# Editing a minibinder against a rhodanese-related sulfurtransferase

The binder covers a patch of helices and loops on a rhodanese-related sulfurtransferase from Gammaproteobacteria, where aromatic and other hydrophobic side chains lie among acidic ones. Nothing here is measured in a lab: structures and outcomes alike are computed predictions.

Target sequence: MHSTVVRPKPATSAEALAHFQRLMAFETDCWDVHYALNHNLQDFVLLDVRSLDTAKKGYIAGATLLPYPTINETTLSSYPDDTVFVVYCAGPHCNATEKAAVKLARLGRAVKKMIGGVTGWIDEGFELISDV

Starting design, a 90-residue minibinder: GLSPEEVLAELKYEIFMFHARLDFAGSRFEMKMEYLIDQTAELIASGQLTPKTAQQQKDAMELVTESYKEHVPYIYALHKRRKASILARL

Backbone model:
Amino acid sequence: MHSTVVRPKPATSAEALAHFQRLMAFETDCWDVHYALNHNLQDFVLLDVRSLDTAKKGYIAGATLLPYPTINETTLSSYPDDTVFVVYCAGPHCNATEKAAVKLARLGRAVKKMIGGVTGWIDEGFELISDV
Amino acid sequence: GLSPEEVLAELKYEIFMFHARLDFAGSRFEMKMEYLIDQTAELIASGQLTPKTAQQQKDAMELVTESYKEHVPYIYALHKRRKASILARL
Repeated sequence: MHSTVVRPKPATSAEALAHFQRLMAFETDCWDVHYALNHNLQDFVLLDVRSLDTAKKGYIAGATLLPYPTINETTLSSYPDDTVFVVYCAGPHCNATEKAAVKLARLGRAVKKMIGGVTGWIDEGFELISDV
Repeated sequence: GLSPEEVLAELKYEIFMFHARLDFAGSRFEMKMEYLIDQTAELIASGQLTPKTAQQQKDAMELVTESYKEHVPYIYALHKRRKASILARL
């Protein structure tokens, strides 16, 4: 019997090397996003990919609320083909960012994950806005 | 309104978070710079380091540096504000 730690099996060593050496190509962080928003350097679209009910209680000013299940060709049609998307969700235990990123990548869109999500944003001392 | 005991506990937590934020900021800076250094090494090895790609690498490294120069003072300012806020609740 194998544990669920090693099943699924790890990637090959070559795949792991490529993945871990290229983290900055897949990820951004809360400080970089905050810095860009506060310096008028927002050359990306920030997506909160949580459910609307959750997001309305506290989200990043400048984010578009776009739940990951709703991402498709139609919902992305207003964004130029060269748009860079940055996706975030609740925090390190939320996989909605990966689900959103897969959908965006399958549609040919550039995407990065903001690591830490809302938890990381709060941990950095940054504010949220709410619709309520 | 906090008890002195509650204020002391909140101050200890703020000290912990201050150090955690500084450590994270430094770690992210190092990772970003190392990525750019490694990317530049790849350009050299593949014969793709041109004046244009070299300038792009220089610009990216400068942006990472300028961002970090603002991150650290932000963390210090936040720490000062949080301590004042906690002490005001005595």

On the binder's first helix, R28 and K32 form salt bridges with target D29, and K32 also pairs with target D32. Binder M31 and Y35 rest on target M24, binder F24 meets target I115, and binder M17 and R21 reach target D123. On the second helix, S67, E70, H71 and Y74 surround target W31, while binder L78 lies against target G125.

Edits always name binder residues, and each round is built on and compared with the best design so far.

## Round 1: S67Y, H71W

Both edits enlarge second-helix side chains. Binder S67 hydrogen-bonds to target W31 and touches target Y35, while binder H71 lies against target W31 and hydrogen-bonds to target E124.

The pair makes predicted binding far weaker, and the starting design stays. The variant cannot be placed reliably on the target. Two bulky rings may crowd target W31, though neither edit can be blamed alone.

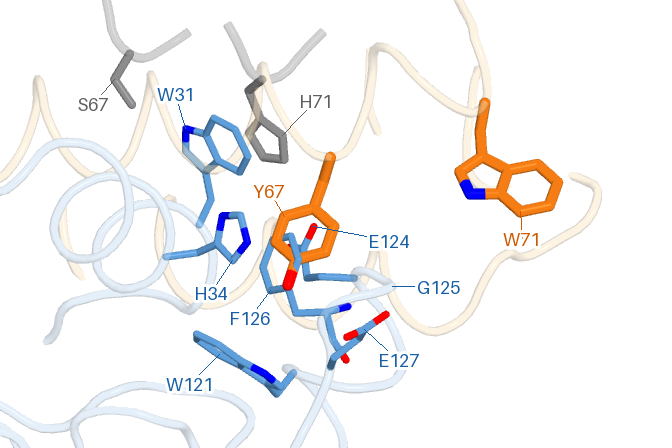
S67Y and H71W laid onto the earlier pose, with old side chains gray, new ones orange, and target residues including W31 and E124 blue. Here and below, any dashes link polar atoms that lie close in one sampled model; the text follows the consensus of the predictions, so the two can differ.

## Round 2: A41E, Q56R, Q57E, K83I

Binder A41 sits on the first helix and the other three on the second, all without lasting target contact.

In the prediction, this variant seems to bind about as strongly as the best design so far, and it is set aside. The new residues also stay off the target, which probably explains why the shuffled charges matter little.

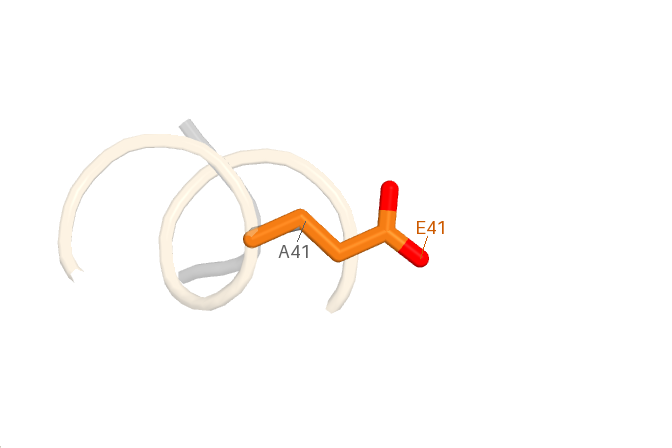
A41E, with no target residue close enough to draw.

## Round 3: I15E

A first-helix isoleucine with no steady hold on the target becomes a negatively charged glutamate.

Once I15E is made, the binder is expected to grip more tightly, and the edit is carried forward. Binder E15 finds no target partner either, so contacts do not explain the gain.

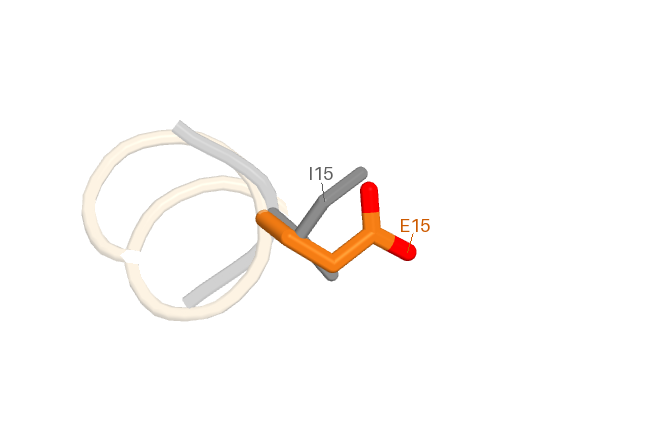
I15E, with no target residue in drawing range.

## Round 4: M17F, L63E, E66D, E70K

Binder M17 grazes target D123, and on the second helix L63 and E66 brush target Y35. Binder E70 is more engaged, lying against target W31 and Y35 and hydrogen-bonding to target H39.

Modelling these edits suggests poorer binding, and they are dropped. Binder F17, E63 and D66 make no steady contact. Binder K70 touches and hydrogen-bonds to target Y35 but leaves W31 and H39, while binder S67 trades its contact with target Y35 for a hydrogen bond to target D32. The charge reversal at position 70 is a plausible cause, but it is not isolated.

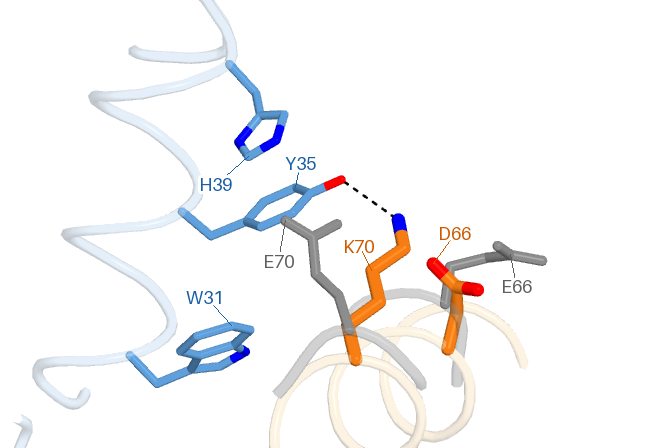
E70K and E66D beside target W31, Y35 and H39.

## Round 5: R21Q, R28L, H71L, L78H

Binder R21 hydrogen-bonds to the backbone of target D123, and binder R28 pairs with target D29. On the second helix, H71 engages target W31 and E124, and binder L78 meets target G125.

The computed call is that binding is sharply down, so none is kept. No dependable bound arrangement emerges. Leucine can replace neither the salt bridge nor the side-chain hydrogen bond, so removing several polar links at once may be the cause.

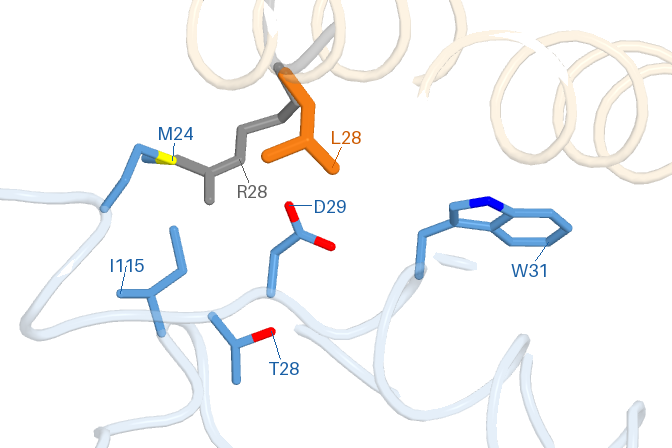
R28L laid onto the earlier pose, near target M24, D29, W31 and I115.

## Round 6: Y74R

On the second helix, Y74 nestles against target W31 and F126 and hydrogen-bonds to the backbone of target G125.

Predicted binding is essentially unchanged, and tyrosine stays. Binder R74 loses the hydrogen bond but still touches both rings, suggesting that a long side chain with a flat end can stand in here. Elsewhere, binder R21 gains a salt bridge to target D123, and binder F24 and K32 pick up contacts with target I115 and M24, respectively.

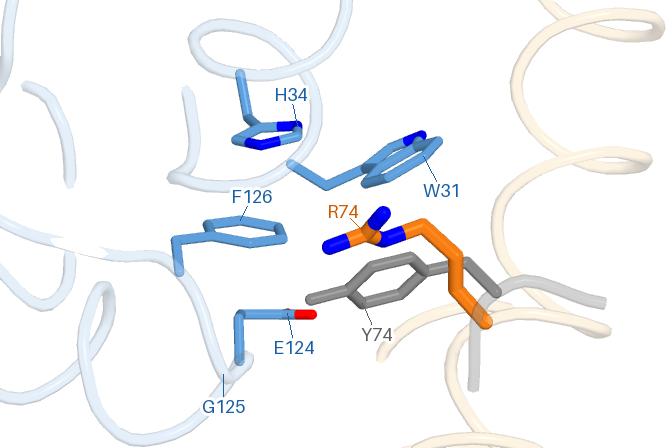
Y74R beside target W31, G125 and F126.

## Round 7: V7A, D38N

These first-helix edits shorten a valine and neutralize an aspartate, neither in regular contact with the target.

Together they make modelled binding stronger, and both are carried forward. The replacements also stay clear of the target, leaving the gain unexplained by contacts and its source unresolved.

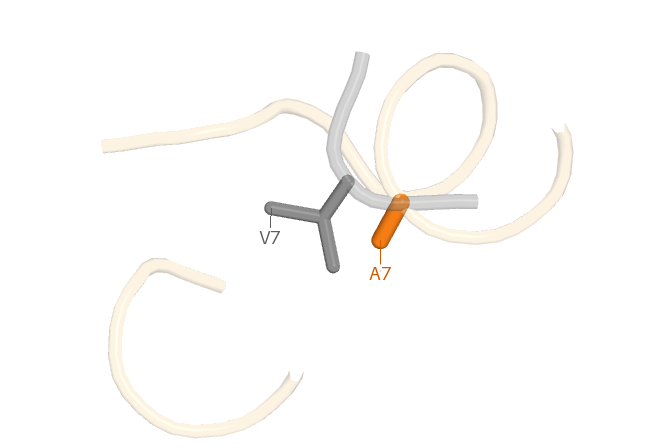
V7A, with no target residue near enough to show.

## Round 8: E10Q, S27T

One edit removes a charge and the other adds a methyl group, both at first-helix positions outside the interface.

The variant appears in the model to bind about as well as the best design so far, and is not kept. Neither new residue engages the target, consistent with mild changes away from it.

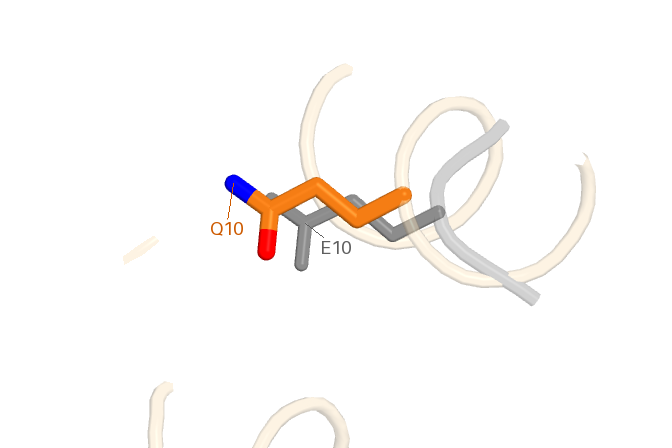
E10Q, with no target residue close enough to appear.

## Round 9: E10Q

Binder E10, which has no steady target partner, now becomes glutamine on its own.

With E10Q made, the predicted grip is about as tight as before, and glutamate stays. Binder Q10 again makes no lasting contact. Taken with round 8, this suggests that S27T also does little here.

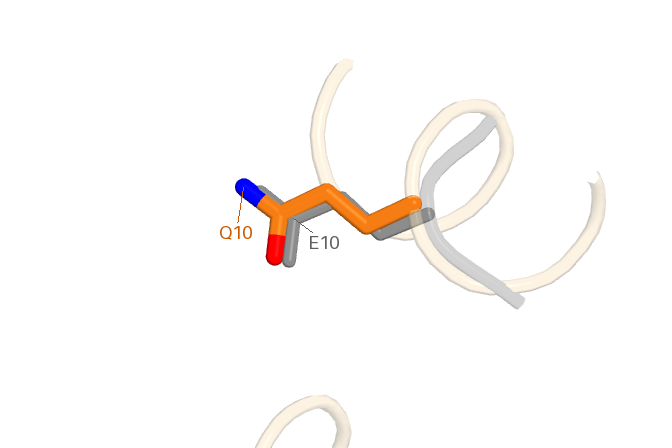
E10Q, without any target residue in range.

## Round 10: Y74D

Binder Y74 now lies against target W31 and F126 and hydrogen-bonds to the backbone of target E124 and G125.

Evaluating Y74D points to poorer predicted binding, so it is dropped. Binder D74 keeps only the contact with target W31. Since arginine is tolerated without the backbone bond, the likelier causes are lost packing against target F126 and a negative charge near target E124.

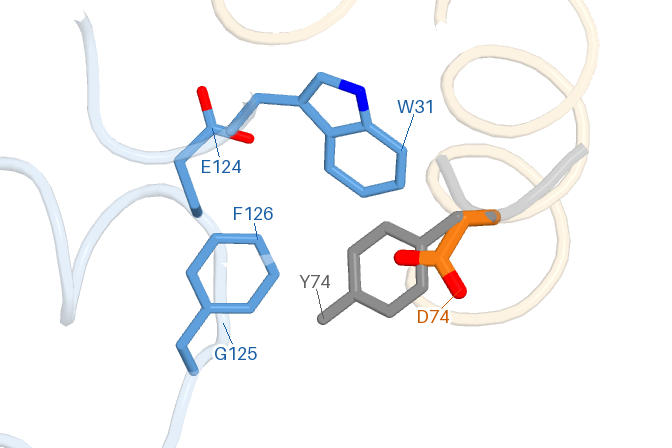
Y74D with target W31, E124, G125 and F126.

## Round 11: Q39E

On the first helix, Q39 has no persistent target contact, and the edit swaps its amide for an acid.

The prediction calls binding flat, and the edit is set aside. Binder E39 has a similar shape and also stays off the target, so its charge probably matters little.

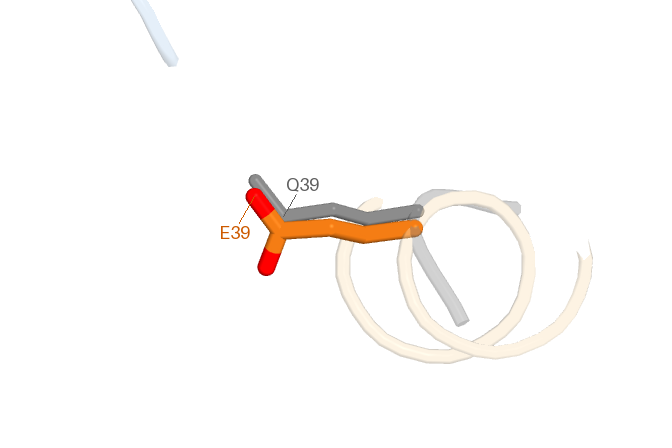
Q39E, with no target residue near enough to draw.

## Round 12: M17L, H71Q

Binder M17 only skims target D123, while binder H71 rests on target W31 and hydrogen-bonds to target E124.

In computed binding, the variant is about unchanged, and it is not adopted. Binder L17 leaves the target, and binder Q71 keeps the contact with target W31 without the hydrogen bond. Both lost contacts look dispensable, unless the edits offset each other.

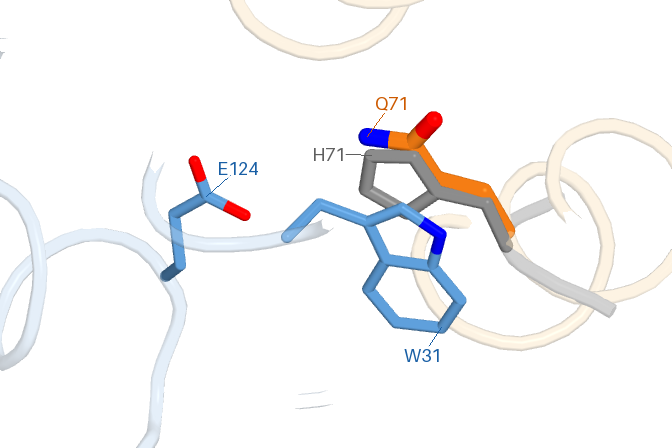
H71Q beside target W31 and E124.

## Round 13: K32N

The first-helix lysine that bridges target D29 and D32 becomes a shorter, neutral asparagine.

K32N makes predicted binding weaker, so lysine stays. Binder N32 touches target M24 but forms neither salt bridge, and binder Y74 loses its bond to the backbone of target G125. This lone edit suggests that the acidic pair needs a positive charge with enough reach.

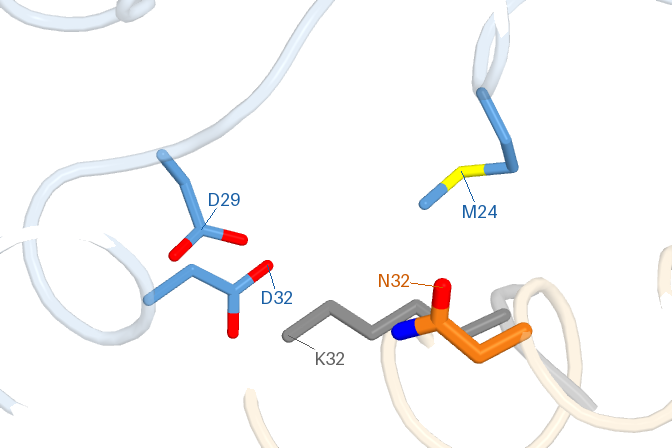
K32N with target M24, D29 and D32.

## Round 14: F18H, G26E, S27T, Q39E

All four positions lie on the first helix, and none holds a steady target contact.

This variant seems, by prediction, to bind more strongly than the best design so far, and all four edits are carried forward. The new residues stay off the target, but binder Y35, L63 and L78 gain contacts with target A25, L41 and E124, respectively. Replacing glycine may steady the helix and adjust its seating. S27T and Q39E do little in earlier rounds, but no single edit can be credited.

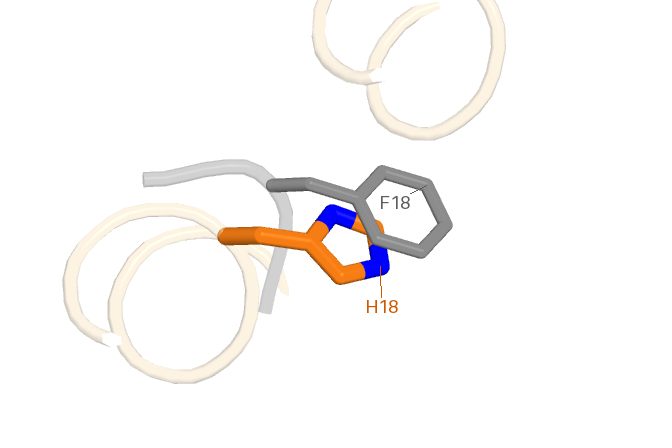
F18H, with no target residue within drawing distance.

## Round 15: M17T, F24R

On the first helix, M17 brushes target D123, and binder F24 sits against target D29 and I115.

Once these edits are made, the binder is expected to hold more loosely, and both are dropped. Binder T17 has no steady contact, and binder R24 forms salt bridges with target D123 and E124 in place of the old packing. Binder Y35 and L78 lose their newly gained contacts. The bridges may not repay the lost hydrophobic fit, although M17T could contribute.

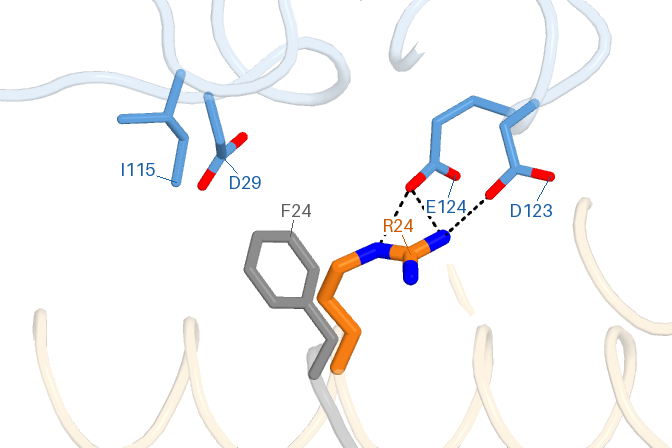
F24R among target D29, I115, D123 and E124.

## Round 16: H71R, Y74H, R82K, K83L

Along the second helix, H71 touches target W31, and binder Y74 meets target W31, F126 and the E124 backbone. Binder R82 hydrogen-bonds to the backbone of target I122 and D123 and forms a salt bridge with the latter. Binder K83 has no steady partner.

Modelling suggests much poorer binding, and the set is discarded. Binder R71 adds salt bridges to target D29 and E124, binder H74 keeps tyrosine's contacts, and binder L83 stays free. Binder K82 scarcely reaches target D123.

Elsewhere, binder R28 shifts a bridge from target E27 to D32, binder K32 loses target D29, and binder M31 loses target L23. The new arginine may compete for target D29 while K82 gives up the backbone bonds, but these effects cannot be separated.

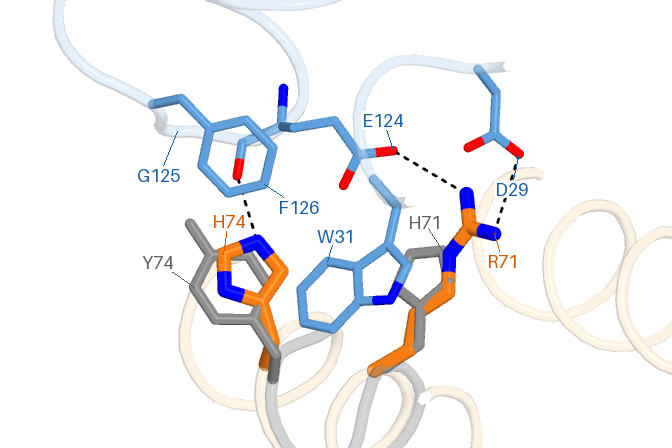
Y74H and H71R near target D29, W31, E124 and F126.

## Round 17: S67Y, Y74E

Binder S67 hydrogen-bonds to target W31 and touches target Y35. Two turns along, binder Y74 meets target W31, F126 and the E124 backbone.

The computed verdict is that binding is far down, and neither edit is kept. Binder Y67 presses against target W31, D32 and Y35 but retains only the backbone hydrogen bond, while binder E74 touches only target W31.

Binder F24 and L63 lose target D29 and L41, and binder E70 loses its bond to target H39. Binder M17, R28 and Y35 settle against target D123, I115 and R22, respectively. Bulk at position 67 may shift the binder, and the acid at 74 echoes round 10.

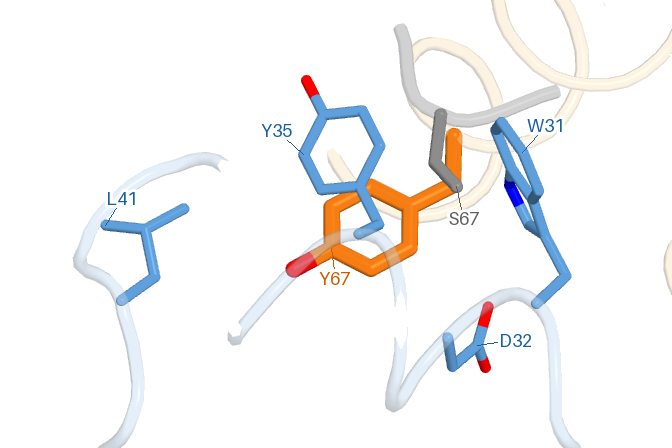
S67Y beside target W31, D32, Y35 and L41.

## Round 18: M17I, F24M, H71Q, R82N

Binder M17 grazes target D123, and binder F24 rests on target D29 and I115. Binder H71 meets target W31, and binder R82 holds target I122 and D123.

Predicted binding is impaired, and the edits are dropped. Binder I17 and N82 have no steady contacts, binder M24 just brushes target E124, and binder Q71 still touches target W31. Given round 12, the losses at positions 24 and 82 are the likelier causes, though neither is tested alone.

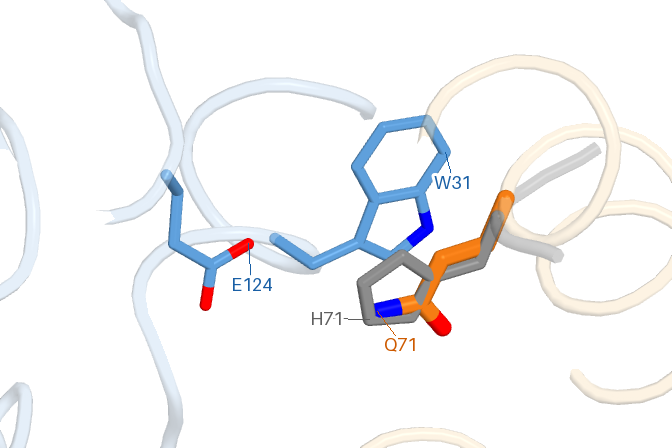
H71Q next to target W31 and E124.

## The final design

The overall best is the round 14 design: GLSPEEALAELKYEEFMHHARLDFAETRFEMKMEYLINETAELIASGQLTPKTAQQQKDAMELVTESYKEHVPYIYALHKRRKASILARL

It carries V7A, I15E, F18H, G26E, S27T, D38N and Q39E. Its interface is modelled with confidence, and its predicted binding is far better than the starting design's, although none of these residues steadily touches the target.

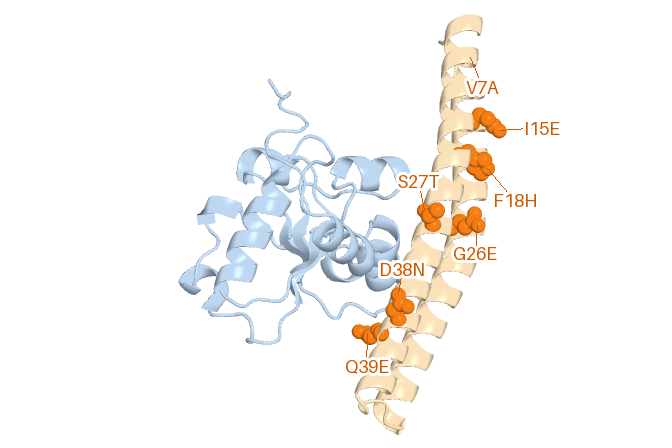
The final complex, with the target pale blue, the binder pale orange, and side chains that differ from the start as orange spheres.

## What this target wants from a binder

The predictions favor long, positive side chains facing the target's acids: binder K32 at target D29 and D32, binder R28 at target E27 and D29, and binder R21 and R82 at target D123. Only K32 is tested alone.

Around target W31, they favor binder S67 and E70, histidine or glutamine at 71, and a residue at 74 that also reaches target F126, such as tyrosine or arginine. Binder F24 against target I115, and binder M31 and Y35 against target M24, supply hydrophobic packing.

They disfavor a short, neutral residue at binder position 32 and an acid at 74. Grouped edits also caution against bulky rings at 67 and 71, charge reversal at 70, and replacing F24 or R82, even when new salt bridges appear. Every predicted gain comes from keeping the contacting side chains and changing first-helix positions outside the interface.